# Designing a minibinder for a ChrR-like cupin domain

How can a small protein grip a surface where nonpolar side chains lie among charged ones? Covering the former is usually favorable, but burying a charge strips away its water, a cost that new polar partners must repay. A 69-residue minibinder faces this problem on a ChrR-like cupin domain-containing protein from unclassified Candidatus Rokubacteria. Every structure and binding verdict here is computed, not measured.

Target sequence: MTDTPPSLFVDVAGRPWQERRPGIHWKVLWEEGDRRAVLMRYAPGAAIPRHRHLGDEQIFVLEGSVTDDTGTCTRGNYARRPPGCVHAVVSPGGALVLAIMTGGTEPVETVARDARHR

Starting binder: DDYRLFMFFFKEKGKDSVFVINYDEEKKKVESTVTIEIDENGIGGVTLEELLKMSDEELEEFFKKYLKL

All changes are in the binder. Each mutant is compared with the parent sequence, the best design so far, and its changes carry forward only if it becomes the new parent. The starting binder has no reliably predicted position on the target.

## The binder's first two strands

What is the verdict on alanine in place of Met7 and tyrosine in place of Phe10?

Result: Predicted binding shows no real change. Neither parent nor mutant docks convincingly, so there are no contacts to compare.

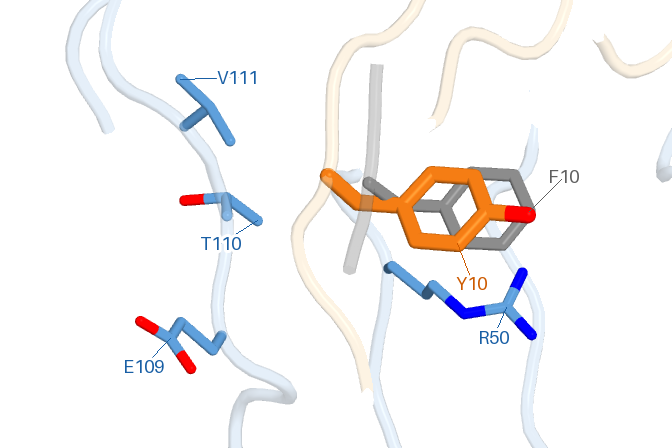
Tyrosine in place of Phe10 near target Arg50 and Glu109, with the old side chain gray, the new one orange and target residues blue. Each close-up shows one of several predicted models, with close polar atoms joined by dashes; only those that persist from model to model count as bonds in the text.

Do methionine in place of Phe6 and leucine in place of Phe9 damage binding?

Result: They do; predicted binding suffers. The first strand loses two aromatic rings, but with neither design placed reliably, contacts cannot explain the decline.

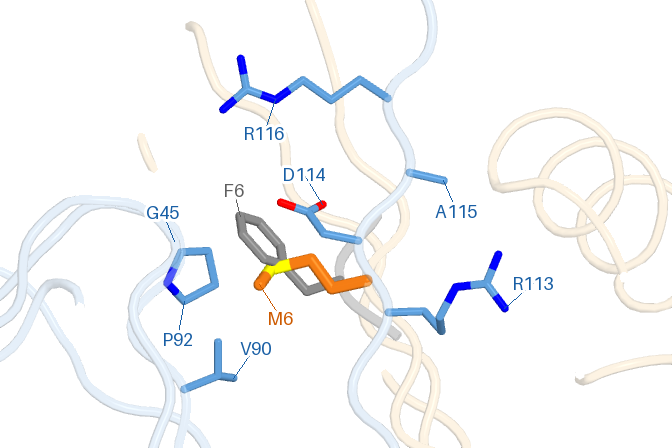
Methionine in place of Phe6, with target Gly45, Val90 and Pro92.

How does a mutant with tyrosine in place of Phe10 and leucine in place of Phe19 bind?

Result: It is predicted to bind more tightly and becomes the parent sequence. A credible complex appears, with Tyr10 against target Arg50 and second-strand Leu19 against target Asp69. Aromatic rings pair well with arginine's flat charged group, but Tyr10 brought no gain alongside Ala7, so it cannot take sole credit.

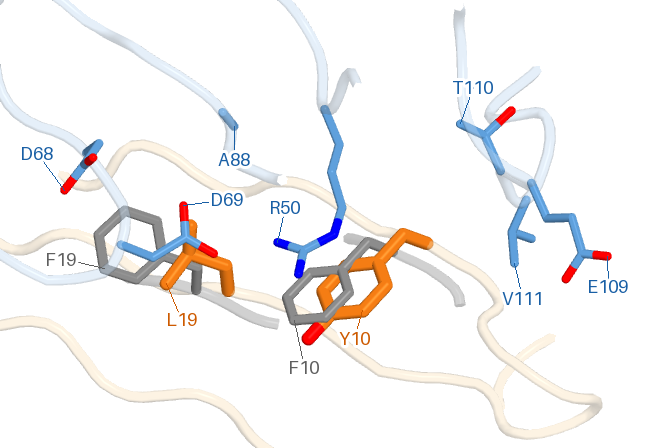
Tyrosine in place of Phe10 and leucine in place of Phe19, with target Arg50 and Asp69.

Would glutamate in place of Tyr10 and of Leu59 make a poorer binder?

Result: Yes, a poorer one is predicted, with no dependable docking. Tyr10 lay against target Arg50, and second-helix Leu59 against target Arg113. Opposite charge may be no substitute for packing against these arginines.

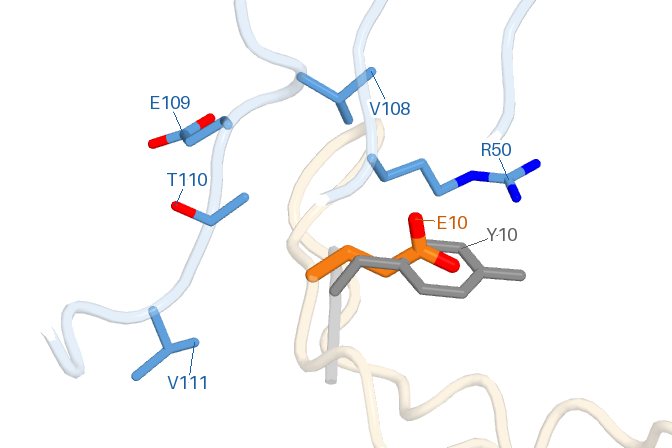
Glutamate in place of Tyr10, with target Arg50 and Glu109.

Is affinity gained or lost with methionine in place of Phe6 and tryptophan in place of Tyr23?

Result: Predicted affinity falls, and placement becomes uncertain. Phe6 covered target Gly45, Val90 and Pro92, and Tyr23 shared that proline. A flexible chain and a larger ring may fit this nonpolar patch less well.

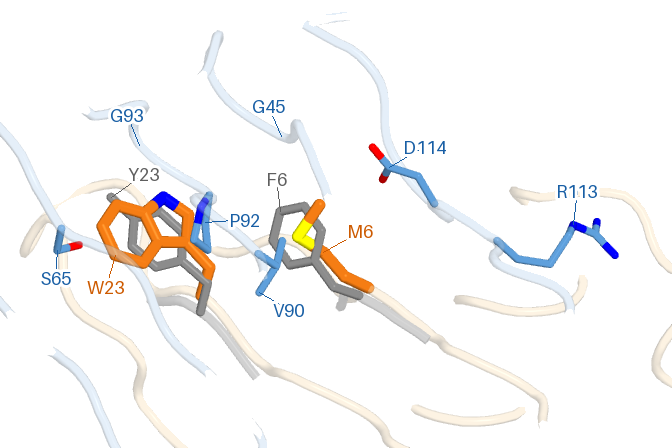
Methionine in place of Phe6 and tryptophan in place of Tyr23, with target Val90 and Pro92.

## The second helix and the sheet

Do alanine in place of Met7 and leucine in place of Glu60 improve binding?

Result: Yes, the predicted improvement is large, and this mutant becomes the parent. Neither old residue held a steady contact. The binder now shifts: Leu60 rests on target Arg116 and His117, while Ala7 and Leu5 form backbone hydrogen bonds with target Arg113 and Ala115, respectively. Binder Arg4 and Phe6 also engage target Asp114, the former through a salt bridge, although Lys11 and Leu52 lose their packing. Better strand pairing probably contributes, but the two changes share the credit.

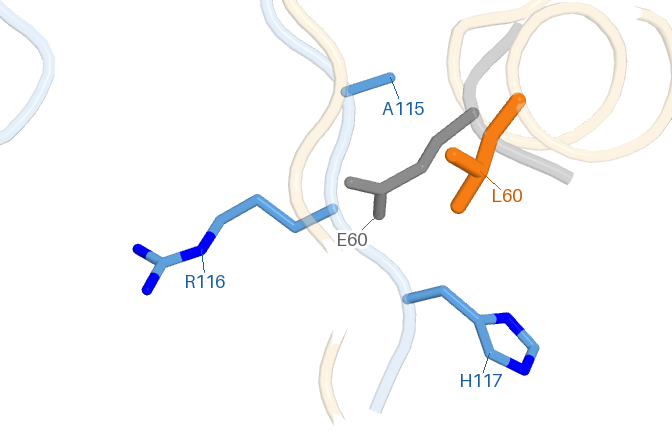
Leucine in place of Glu60, with target Ala115, Arg116 and His117.

What is the verdict on methionine in place of Glu12 and valine in place of Leu59?

Result: Predicted binding is much weaker, with no reliable complex. Methionine cannot reproduce Glu12's salt bridge to target Arg50, and valine offers less reach toward target Arg113 and suits helices less well. Either could matter.

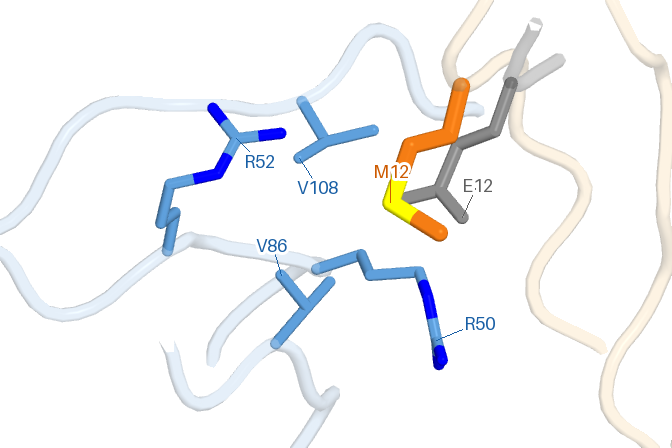
Methionine in place of Glu12, with target Arg50 and Arg52.

Do valine in place of Ile21, alanine in place of Ser32 and lysine in place of Thr33 harm binding?

Result: They do, severely, in the prediction. The contacts hardly explain it. Val21 still meets target Thr67 and Val90, and third-strand position 32 remains unengaged. Lys33 keeps the hydrogen bond to target Asp69's backbone and adds packing there and on target Thr70. Binder Phe8 trades target Pro49 for Val90.

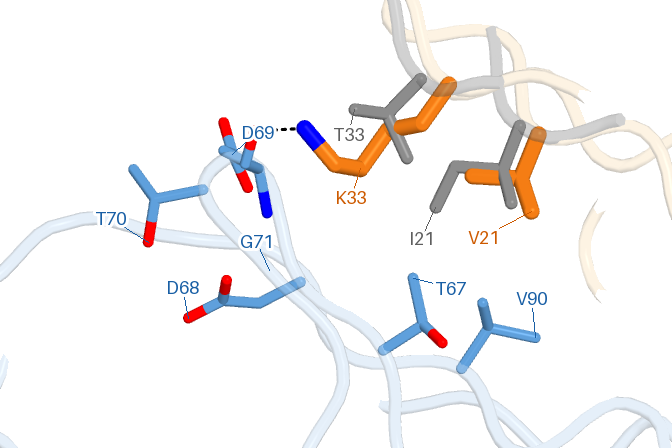
Lysine in place of Thr33 and valine in place of Ile21, with target Thr67, Asp69 and Val90.

How does binding compare with leucine in place of Phe9 and methionine in place of Glu12?

Result: It is predicted to be far weaker, and docking is unresolved. Phe9 bonded to target Val111 through its backbone, as leucine could in principle. Removing Glu12's salt bridge to target Arg50 again accompanies a large loss, though never as the only change.

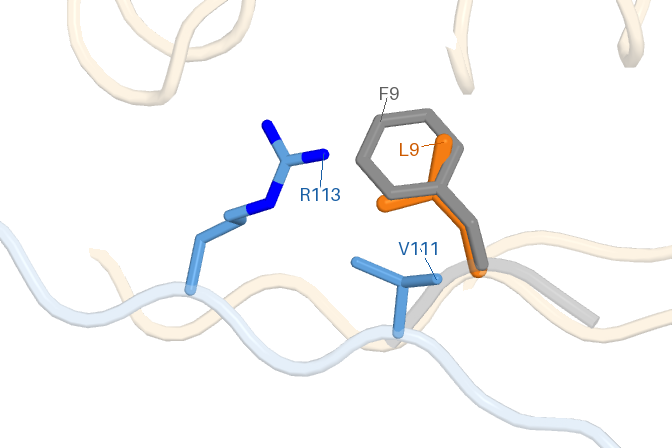
Leucine in place of Phe9, with target Val111 and Arg113.

Suppose phenylalanine stands in place of Tyr10 and aspartate in place of Glu50. Is the binder poorer?

Result: Yes, much poorer, by prediction. Either ring packs against target Arg50, and binder position 50, in the first helix, has no steady contact before or after. Tyrosine's hydroxyl or glutamate's greater helix preference may matter, but the contacts do not say.

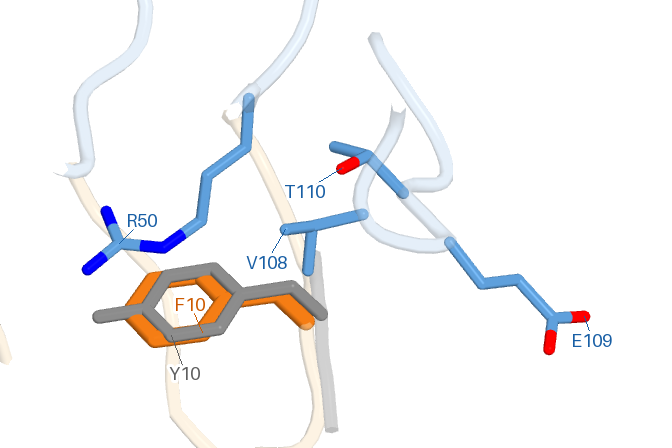
Phenylalanine in place of Tyr10, with target Arg50 and Glu109.

## The loops and their neighbors

Do lysine in place of Leu5 and glutamate in place of Ser55 raise or lower affinity?

Result: Predicted affinity drops sharply, leaving no trustworthy placement. Leu5 and loop residue Ser55 made backbone hydrogen bonds to target Ala115 and Arg113, respectively. Long, charged replacements might disturb that close approach.

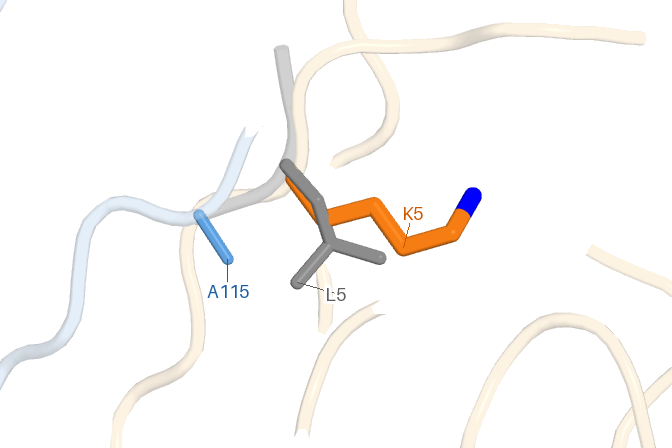
Lysine in place of Leu5, with target Ala115.

Are glutamate in place of Asp2 and lysine in place of Phe6 an improvement?

Result: No, they bring a large predicted regression and uncertain docking. Asp2 only grazed target His117 and Arg118, whereas Phe6 covered target Gly45, Val90, Pro92 and Asp114. Putting a charge on that mostly nonpolar patch seems the likelier cause.

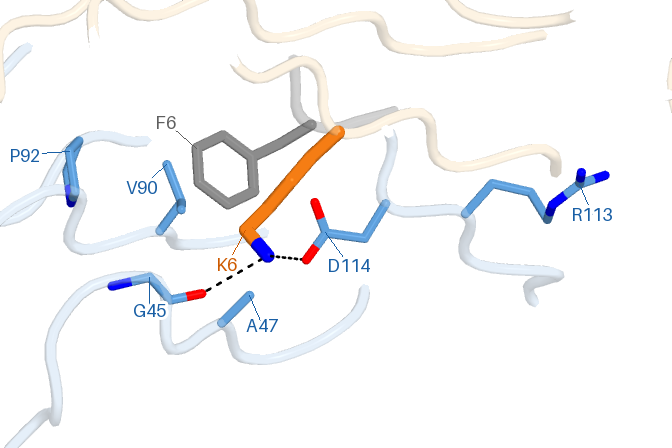
Lysine in place of Phe6, with target Gly45, Val90, Pro92 and Asp114.

What is the verdict on lysine in place of Asn41, alanine in place of Leu48 and aspartate in place of Glu49?

Result: Predicted binding is stronger, making this the parent sequence. None of these loop and first-helix positions steadily touches the target, before or after. Binder Leu52 gains a backbone hydrogen bond to target Arg113, suggesting an indirect adjustment of the helix.

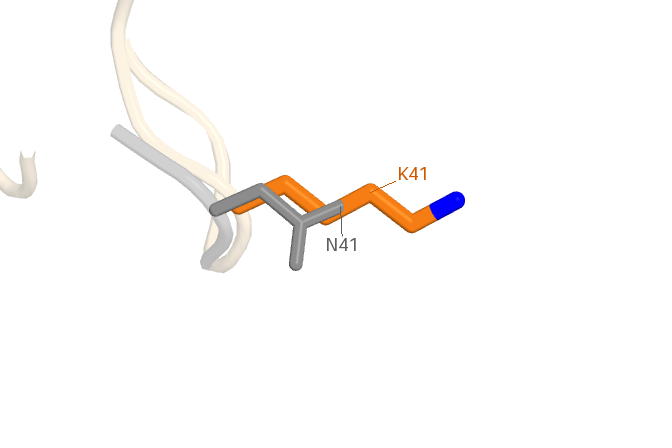
Lysine in place of Asn41, with no target residue close enough to draw.

Is binding damaged by isoleucine in place of Phe9, leucine in place of Lys11 and methionine in place of Glu57?

Result: It is; the predicted loss is large, and no convincing complex remains. Phe9 bonded to target Val111 and leaned on target Arg113. Lys11 merely brushed target Val108 and Glu109, and Glu57 had no steady partner. Phe9 had the most to lose, but its role is not isolated.

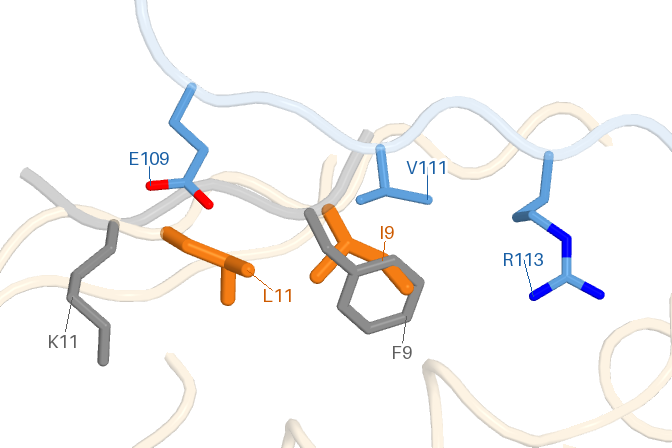
Isoleucine in place of Phe9 and leucine in place of Lys11, with target Glu109, Val111 and Arg113.

How does the binder fare with phenylalanine in place of Tyr10 and lysine in place of Thr33?

Result: It is expected to bind far more weakly. Phe10 still meets target Arg50, while Lys33 trades the hydrogen bond to target Asp69 for packing on target Thr67, Asp69 and Thr70. Binder Tyr3 gains a hold on target His117, but Asp56 and Leu60 slip off target Ala115 and Arg116, respectively. Both changes featured in earlier losses, so either may be responsible.

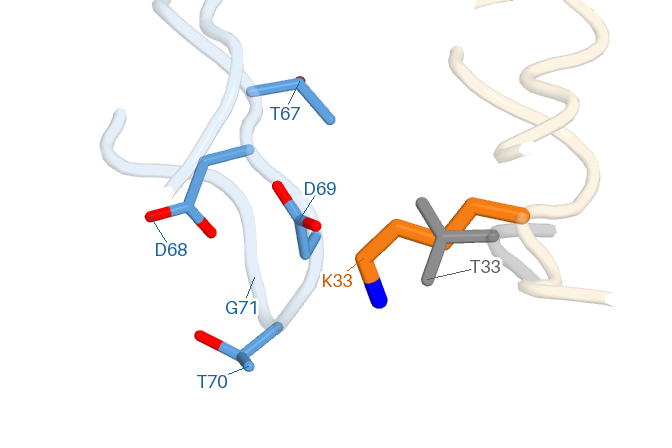
Lysine in place of Thr33, with target Thr67, Asp69 and Thr70.

## Around the target's C-terminal stretch

Would glutamine in place of Glu12 and tyrosine in place of Leu60 weaken the binder?

Result: Yes, it is predicted to be weaker. Neutral Gln12 only skims target Arg50, where glutamate formed a salt bridge. Tyr60 adds target Ala115 to leucine's partners, Arg116 and His117, but wider contact brings no net benefit here.

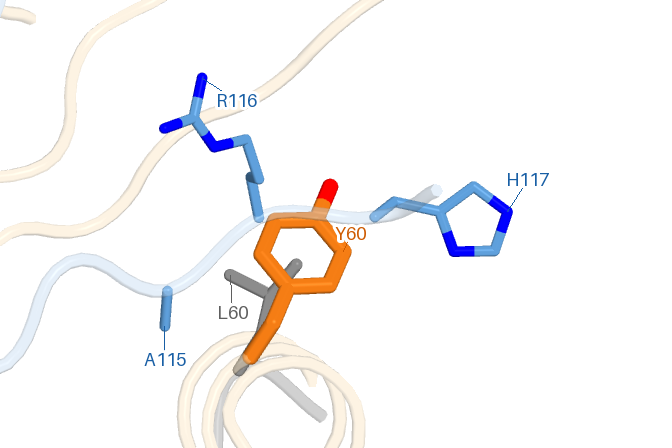
Tyrosine in place of Leu60, with target Ala115, Arg116 and His117.

Does affinity rise or fall with isoleucine in place of Asn22 and aspartate in place of Glu57?

Result: Predicted affinity rises, and the mutant becomes the parent. Asp57 packs against and hydrogen-bonds to target His117, which the longer glutamate did not hold. Ile22, like asparagine, has no steady target contact but might stabilize the second strand. Binder Leu5 gains packing on target Ala115, while Phe9 loses it on target Arg113.

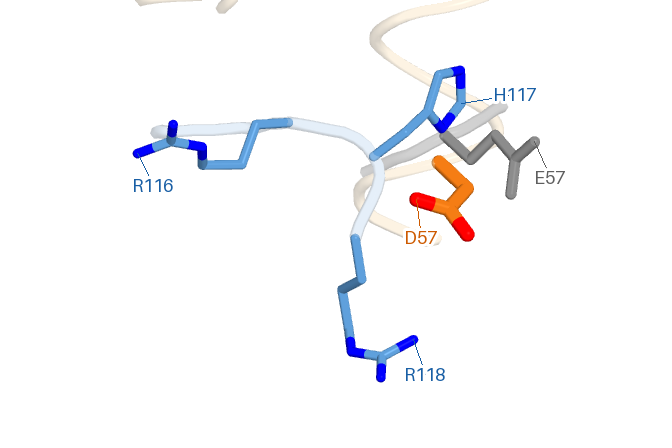
Aspartate in place of Glu57, with target Arg116, His117 and Arg118.

Do glutamate in place of Phe9 and isoleucine in place of Leu60 make a better binder?

Result: No, the prediction is a regression. Glu9 keeps the backbone bond to target Val111, so that bond needs no ring. Ile60 touches target Ala115 as well as Arg116 and His117. However, binder Leu5 loses its packing on target Ala115 and Leu52 its bond to target Arg113, suggesting a looser fit.

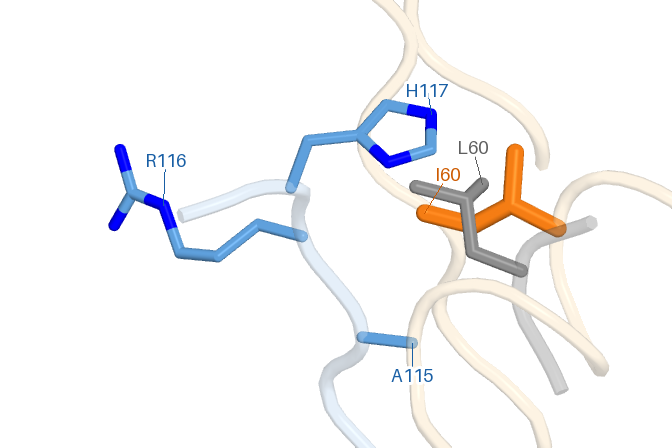
Isoleucine in place of Leu60, with target Ala115, Arg116 and His117.

What is the verdict on tyrosine in place of Phe8 and alanine in place of Leu60?

Result: Predicted binding is much weaker, with no clear docking. Phe8 nestled among target Ala47, Pro49, Ala88, Thr110 and Ala112, where a hydroxyl may lack room or a partner. Alanine probably also covers too little of target Arg116 and His117.

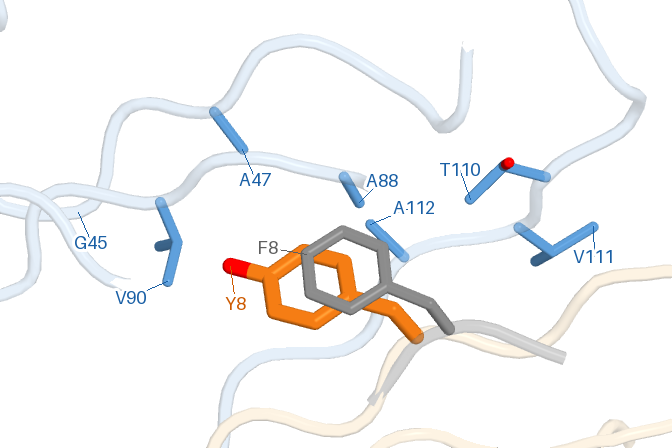
Tyrosine in place of Phe8, with target Ala47, Ala88, Thr110 and Ala112.

## What this target wants

The best design is the mutant that introduced Ile22 and Asp57. It is predicted to bind far better than the start, with a confidently modelled interface.

Final binder: DDYRLFAFFYKEKGKDSVLVIIYDEEKKKVESTVTIEIDEKGIGGVTADELLKMSDDELLEFFKKYLKL

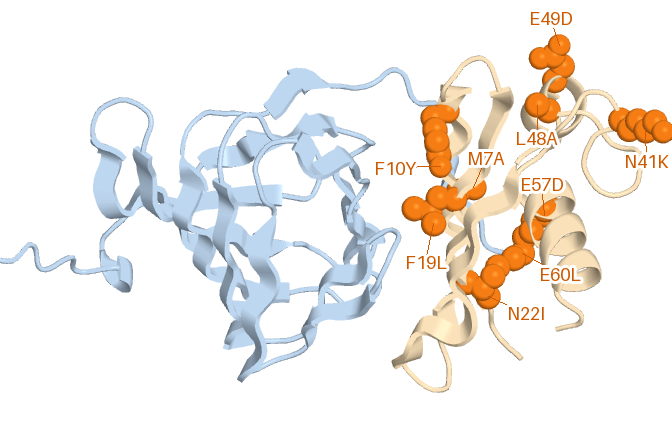
The final complex, with the target pale blue, the binder pale orange and side chains that differ from the start as orange spheres.

The predictions favor a first strand whose backbone at positions 5, 7 and 9 pairs with target Ala115, Arg113 and Val111, with leucine, alanine and phenylalanine as the preferred residues. Binder Phe6, Phe8, Ile21 and Tyr23 cover the largely nonpolar surface alongside. Tyr10 meets target Arg50, and Leu19 and Thr33 meet target Asp69.

On the helical side, they favor leucines at 59 and 60 against target Arg113, Arg116 and His117, with the backbone of Leu52 and Met54 bonding to Arg113. Charged residues complete the interface: binder Arg4 pairs with target Asp114, Glu25 with target Arg116, Asp56 with target Arg113, and Asp57 and Glu61 with target His117. Binder Glu12 also looks worth keeping, although its salt bridge is not among the final contacts.

The predictions discourage charges at binder positions 5, 6, 9, 10 and 59, a hydroxyl on Phe8, removal of Tyr10's hydroxyl, lysine at 33 and replacement of Leu60. Because every mutant combines changes, each single-position preference remains an inference.